Side-chain swaps in a minibinder against an Actinomycetota acyltransferase

The target was an acyltransferase from Actinomycetota.

Target sequence: MPVADLLARWAPPKAAVLNLFVNRIPFVGLRMRAYGAFGVRFAEAGSGMLMLGAEVWSPQLLEFGRGSIVGRGCIVDARGGIRIGDHVNIGSETILMTAKHEVQDPDFGGTYEPITIGDRVWIATRATVLGGVTLGEGAVVAAGAVVTSDVAPYTIVGGVPARPIGERTRDLRYRLGYRANWV

Starting binder sequence: MDEEFLDDEEQFLYALFKIAKDKAKKNGNKDLATIVEILGQGYYAFRNGADKDTVLSDIRAILS

The predicted pose of the binder on its target:
């Protein structure tokens, strides 16, 4: 059997190509262009980054703002739609999960609810953000937090479930954008 | 990346990534999704036991 027939026989879904191959491309420019070709919508091509090892589900439902960075090993499950604003930093191994099941559903039905992340939000390492949540501009999610409800702008939340633990300055002047080239 | 420290799978992946890089340089974004899908399918075939040199030969023929 020719290998070309084997390749056709072993045609994995696009999600498998993204999450077994694309997310391991070490050349940042190529990796990000591949994400765009698979449907991720960028406000400014080339300005932000999905770092190595991130998983993306339903890339066509992911909007990605200028300069924003999704850290290593994150899960970006956009089946319910995810909008990431400008200059957002999402720490390593964070989970953005738009899919859920209702506890009281006797048939274990699935639903999808969107996640909206405002400009200059900072989500620290190994956080979880559930579907239906809006993170207001400038909000901070502490490491390990599980966010089940909206977070007001410039509010710092932490814990499981996440609760307000402080406020952030509104005087945020940074711009993000990360480039690393493999030659 | 120093290829001397890569195992067989990593060496194969690097070869595929080089093909993708060279095609993207030559063609820009034209057909990039299709090219990346073919390369990812080749990697998947390798993961499932296909011979890496045979997969590379077929990929080069398909993409020529």
């Amino acid at each position: 059997m020719p290998v070309a027939d084997l390749l056709a026989r072993w045609a994995p879904p696009k999600a498998a190509v993204l999450n077994l191959f694309v997310n391991r491309i070490p050349f940042v420019g190529l990796r990000m262009r591949a994400y765009g070709a698979f449907g991720v919508r960028f406000a400014e091509a080339g300005s932000g980054m999905l770092m190595l090892g991130a998983e993306v589900w339903s890339p066509q439902l992911l909007e990605f703002g200028r300069g924003s960075i999704v850290g290593r090993g994150c899960i970006v499950d956009a089946r319910g739609g995810i909008r990431i604003g400008d200059h957002v930093n999402i720490g390593s191994e964070t989970i953005l999960m738009t899919a859920k099941h209702e506890v009281q559903d006797p048939d274990f039905g699935g639903t999808y609810e969107p996640i909206t992340i405002g400009d200059r939000v900072w989500i620290a390492t190994r956080a979880t953000v559930l579907g239906g949540v809006t993170l207001g501009e400038g909000a901070v999610v502490a490491a390990g937090a599980v966010v089940t409800s909206d977070v007001a702008p410039y509010t710092i939340v932490g814990g499981v479930p996440a609760r307000p633990i402080g406020e952030r300055t509104r005087d945020l002047r940074y711009r993000l954008g990360y480039r690393a080239n493999w030659v | 990346m120093d290829e001397e420290f890569l195992d067989d799978e990593e060496q194969f992946l690097y070869a595929l990534f080089k093909i993708a890089k060279d095609k993207a340089k030559k063609n820009g974004n034209k057909d990039l999704a299709t090219i990346v899908e073919i390369l990812g399918q080749g990697y998947y075939a390798f993961r499932n036991g296909a011979d890496k040199d045979t997969v590379l030969s077929d990929i080069r023929a398909i993409l020529s």

Every structure and binding outcome described here came from computation, and nothing was measured in the laboratory.

1. A45V made predicted binding far weaker than that of the starting design, which was the first incumbent. A45, in the binder's second helix, had made no consistent contact with the target, yet with valine there the binder could no longer be placed with confidence. The contacts therefore did not explain the loss. Valine is bulkier than alanine and, being branched close to the backbone, less suited to a helix, so it may have crowded its neighbors or disturbed the helix itself. The starting design remained the incumbent.

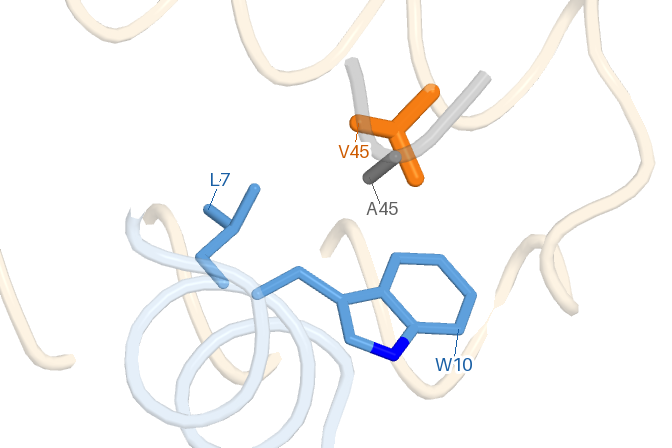
A45V, laid onto the earlier design's pose, is shown with target L7 and W10, with the old side chain gray, the new one orange and the target's residues blue. The close-ups each come from a single predicted structure, whose polar contacts are dashed; the discussion ignores those that don't recur across predictions.

2. A20W was computed to be strongly unfavorable. In the incumbent, this alanine in the binder's first helix only grazed target L30. Tryptophan might in principle have filled out such a slight hydrophobic contact, but the variant yielded no reliable model of the complex. The likely reading was that the site had too little room for a large, rigid ring system, whether against the target or within the binder. Alanine was kept.

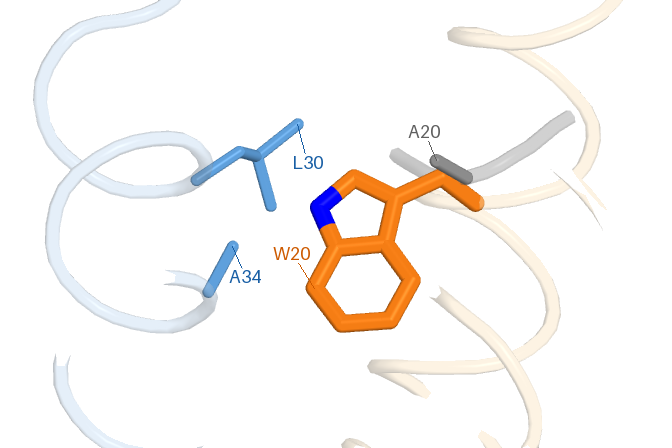
A20W is shown with target L30 and A34.

3. D58E was predicted to be neutral. From the binder's third helix, D58 had rested against target V3 and formed hydrogen bonds to the backbone of target V3 and A4. Glutamate, which carries the same charge on a side chain one carbon longer, kept the contact with V3 but lost the hydrogen bonds. Since this had no evident cost, those bonds near the target's N-terminus probably contributed little. The incumbent was unchanged.

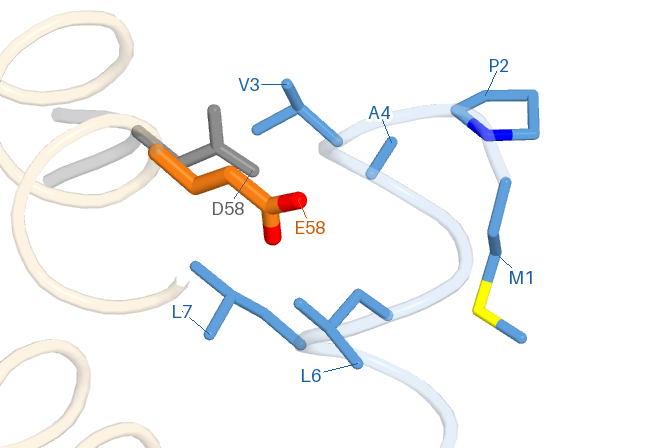
D58E is shown with target M1, P2, V3, A4, L6 and L7.

4. A33M left predicted binding about where it was. Alanine at this position in the binder's second helix touched target A37, and the longer methionine reached target K14 and F38 as well. The position evidently had room for a flexible hydrophobic side chain, but the wider contact brought no advantage. Perhaps the cost of ordering a mobile side chain offset what little surface it buried. The swap was not carried forward.

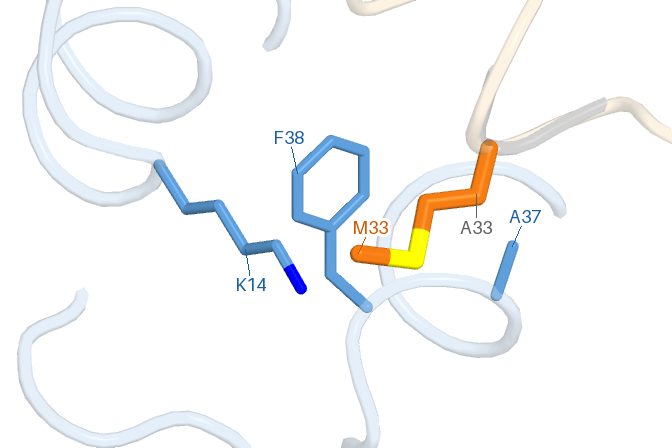
A33M is shown with target K14, A37 and F38.

5. L39F was expected to reduce affinity sharply. L39, in the second helix, lay against target F21, a ring also contacted by binder L13, L16, F17, V36 and Y43 in the starting design. With phenylalanine at 39, no dependable bound arrangement emerged. Two aromatic rings can pair well, but this part of the interface was already well occupied, and the broader, stiffer side chain probably did not fit the space that leucine filled. Leucine stayed.

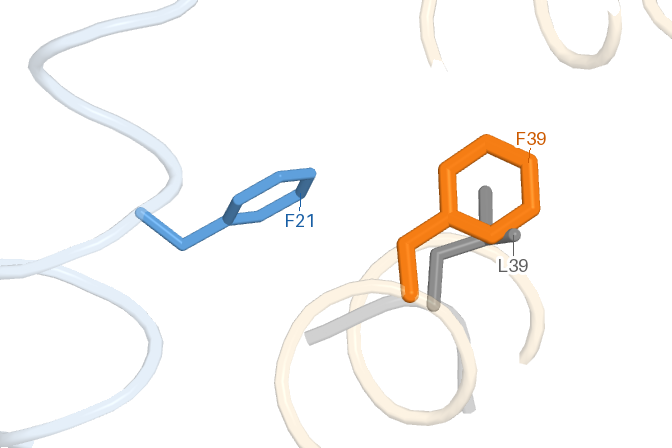
L39F is shown with target F21.

6. V36L was predicted to be beneficial. Valine, in the binder's second helix, had touched target F21 and F38. Leucine kept F38 and exchanged F21 for target V22 and A34, while binder L32 picked up a contact with target A37. These partners are all nonpolar, and leucine's extra reach plausibly let it settle more fully among them. Leucine also favors a helix more than valine does, which may have helped. This variant became the incumbent.

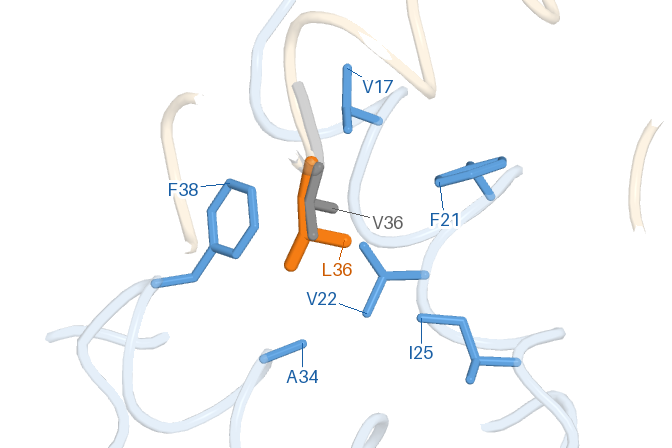
V36L is shown with target V17, F21, V22, I25, A34 and F38.

7. With E37M/Y43W, predicted binding was stronger than the incumbent's. Both positions lay in the binder's second helix. E37 had touched target K14 and F38 and formed a salt bridge with K14. Methionine gave up the salt bridge, stayed against both residues and added target V17. Y43 had touched target F21 and made a hydrogen bond to target R24, whereas tryptophan kept only the F21 contact. Binder L13 also gained a contact with R24. The variant thus improved despite losing polar interactions, which suggested that covering nonpolar surface was worth more here than exposed pairings that compete with water. Neither swap was tried alone, so the credit could not be divided. Both passed into the new incumbent.

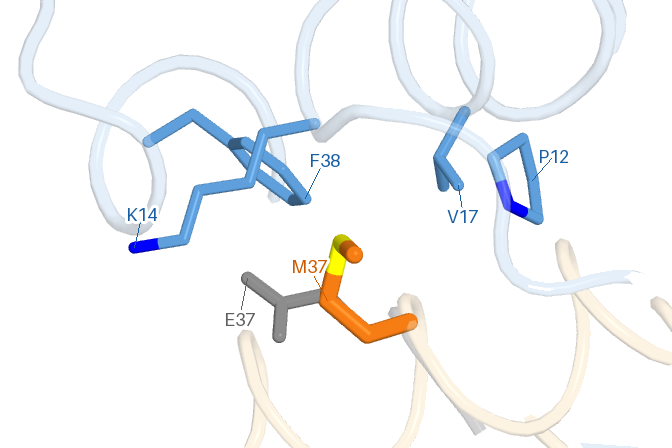
E37M is shown with target P12, K14, V17 and F38.

8. The L39A variant was expected to be a weaker binder. Alanine still touched target F21, as leucine had, but contacts shifted elsewhere. Binder F17, K21 and N29 gained contacts with target F27, L30 and R33, respectively, while the backbone of binder A24 and G28 lost its hydrogen bonds to R33. The smaller side chain may have left a gap that let the binder settle differently. Taken with L39F, this pointed to a site with a narrow size preference, where too much bulk cost more than too little. The incumbent kept L39.

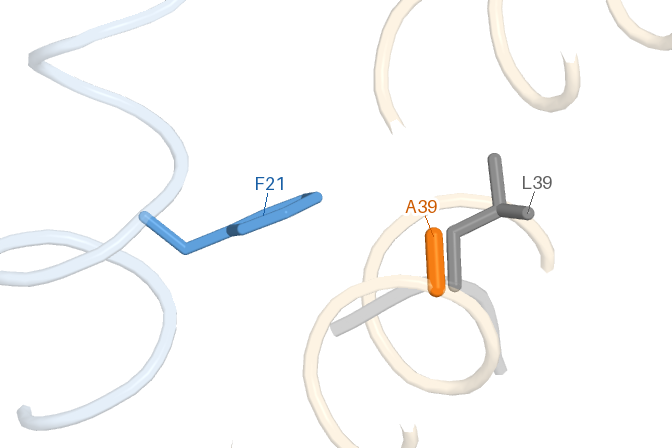
L39A is shown with target F21.

9. T54I was computed to make no appreciable difference. Threonine, in the binder's third helix, had no lasting contact with the target, whereas isoleucine reached target V3 and L6. That was a sensible chemical match, but like D58E it altered contacts with the start of the target chain without changing the outcome. This edge of the interface appeared to have little influence on predicted binding, and the swap was not adopted.

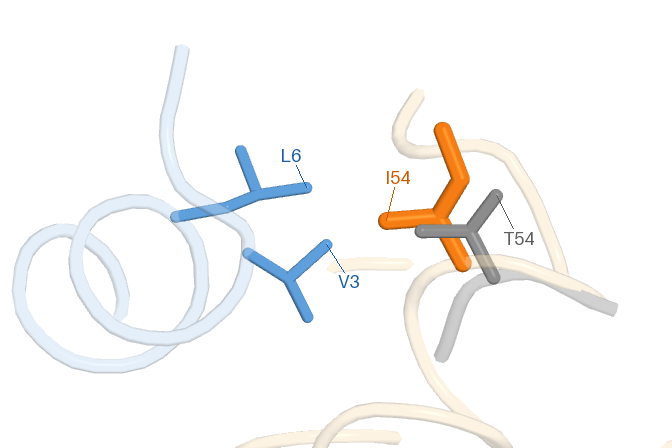
T54I is shown with target V3 and L6.

10. For Q41D, predicted binding was weaker. Glutamine, in the second helix, lay against target P12 in the incumbent. Aspartate kept that contact and added target L7, so the loss could not be put down to a missing partner. More likely, a short, charged side chain was poorly suited to the company of leucine and proline, which offer nothing to compensate a carboxylate for shedding water. Aspartate's low preference for helices may have added to the cost. Q41 was retained.

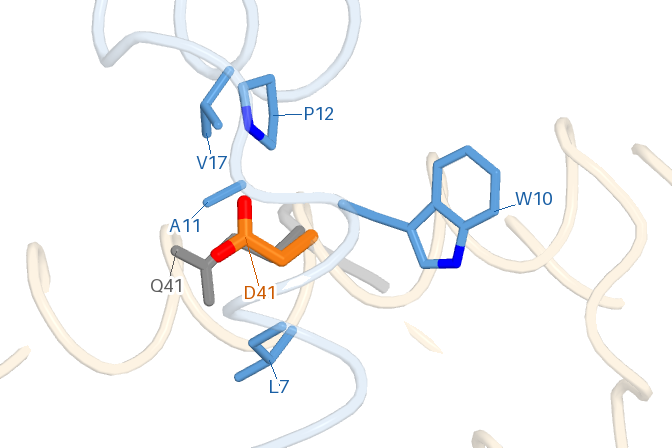
Q41D is shown with target L7, W10, A11, P12 and V17.

11. L36K was predicted to be severely deleterious. In the incumbent, binder L36 sat against target A34 and F38, and replacing it with lysine left the modelled complex without a trustworthy pose. Lysine has a long aliphatic stem, but its charged tip would probably have been buried among nonpolar residues with no partner. This agreed with the earlier gain from V36L, since extra length seemed useful only when the side chain remained hydrophobic. The incumbent stood.

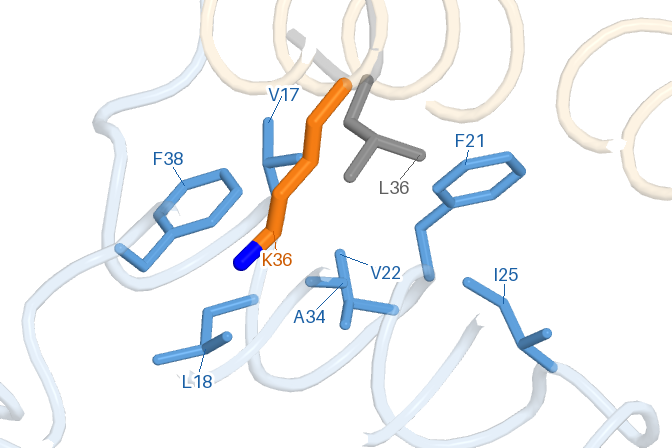
L36K, laid onto the earlier design's pose, is shown with target V17, L18, F21, V22, I25, A34 and F38.

12. Y44L was expected to enhance affinity. Tyrosine, in the binder's second helix, had contacted target P12 and L20. Leucine kept both and also met target A16 and V17, so the smaller residue touched more of the target. Its compact, branched shape probably nestled into this aliphatic patch better than a flat ring with a polar hydroxyl could. The variant took over as the incumbent.

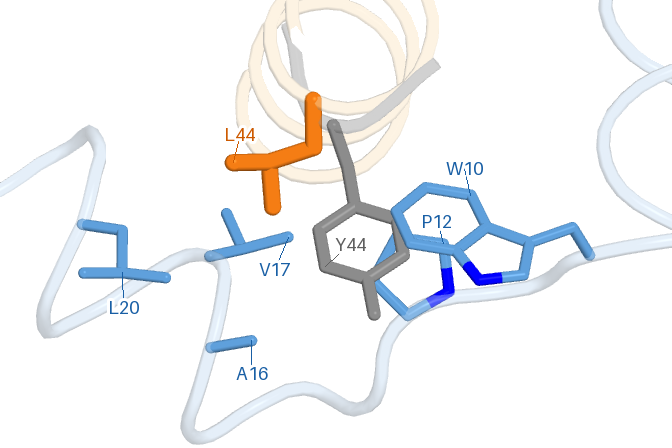
Y44L is shown with target W10, P12, A16, V17 and L20.

13. A24K/A33D was computed to be highly unfavorable. A24, in the binder's first helix, had accepted a hydrogen bond from target R33 through its backbone. Lysine instead lay against target L30 and R33, bringing its positive charge close to the arginine's. That hydrogen bond disappeared, along with those from binder G28 and N29 to R33. In the second helix, D33 touched target A37 as alanine had, but now set a charge against a nonpolar residue. In the third helix, binder V55 gained a contact with target V3 and binder I62 lost one, while binder D58 formed a hydrogen bond to the backbone of target A4. Repulsion at R33 and the loss of its hydrogen bonds offered a plausible explanation, but neither swap was isolated, and the tolerance of methionine at 33 said little about aspartate. Neither was kept.

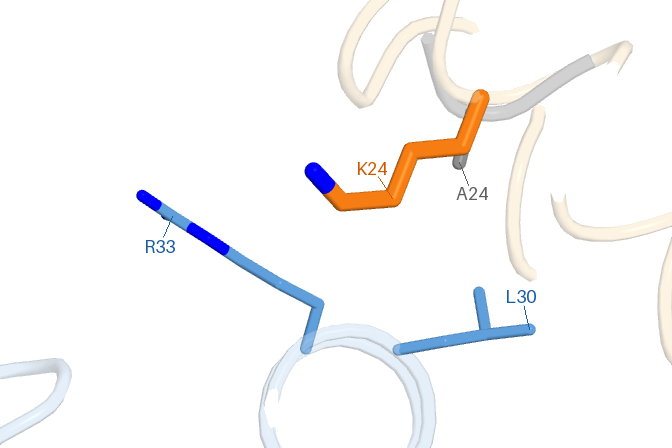
A24K is shown with target L30 and R33.

14. K21S/D58E gave much weaker predicted binding. In the incumbent, K21 in the binder's first helix lay against target F27, and D58 in the third touched target V3. The variant's position on the target was too uncertain for new contacts to be read. Because D58E alone had been neutral, suspicion fell on K21S, although that earlier comparison used the starting design and K21S was never tried by itself. Serine would lack the long stem that lysine can lay across an aromatic ring, and it supports a helix less well. The incumbent was retained.

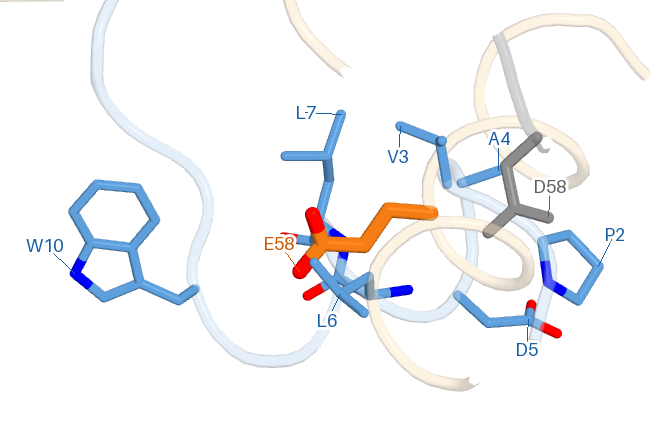
D58E, laid onto the earlier design's pose, is shown with target P2, V3, A4, D5, L6, L7 and W10.

15. F17L/L32S was expected to produce a far weaker binder. F17, in the binder's first helix, had spanned target F21, R24, I25 and P26, and L32, in the second, had rested on target R33 and A37. With both replaced, the prediction no longer settled on a convincing complex. Leucine offers less surface than phenylalanine, and serine removes the hydrophobic side chain altogether, so each swap could have loosened its own patch. Their separate effects remained unknown, and both were discarded.

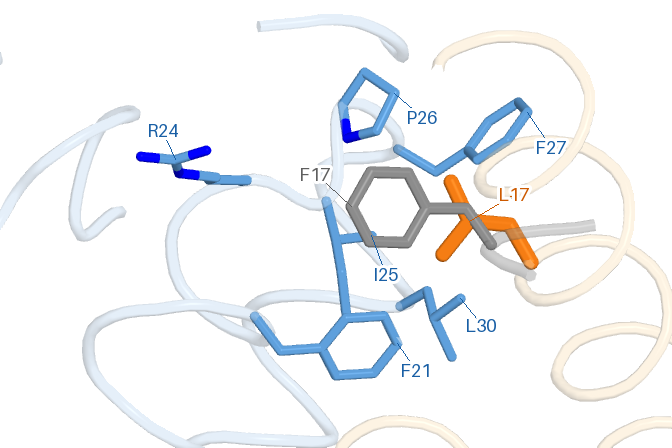
F17L is shown with target F21, R24, I25, P26, F27 and L30.

The best design overall was the incumbent established by variant 12, which carried V36L/E37M/Y43W/Y44L, all in the second helix. Its predicted binding was far stronger than that of the starting design, and its interface was modelled with confidence.

Final binder sequence: MDEEFLDDEEQFLYALFKIAKDKAKKNGNKDLATILMILGQGWLAFRNGADKDTVLSDIRAILS

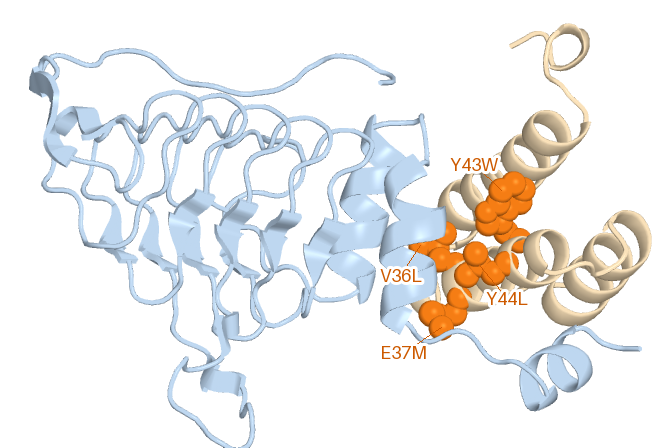
The whole final complex is shown with the target pale blue, the binder pale orange and the side chains that differ from the start as orange spheres.

For this target, the predictions favored a closely fitted hydrophobic face on the binder's second helix. They preferred leucine at 36 against target A34 and F38, leucine at 39 against target F21, and leucine at 44 against target P12, A16, V17 and L20. Binder M37, reaching target K14, V17 and F38, and binder W43, against target F21, were favored as a pair over their more polar predecessors. Neutral glutamine suited position 41 better than aspartate.

Around that face, the favored design held binder L13, L16 and F17 against target F21, and binder Y14 and K21 against target F27. Target R33 was met by binder L32 and by hydrogen bonds from N29 and the backbone of A24 and G28. The case for preserving F17, K21, A24 and L32 rested on paired swaps, so their individual importance was less certain.

The predictions argued against enlarging the binder's alanines at 20 and 45, making 39 much larger or smaller, and placing charge among nonpolar target residues, as at 36 and 41. More tentatively, they disfavored a lysine beside target R33. Added hydrophobic contact from binder positions 33 and 54 brought no predicted gain, so the fit of side chains along the central hydrophobic surface appeared to matter more than simply touching more of the target.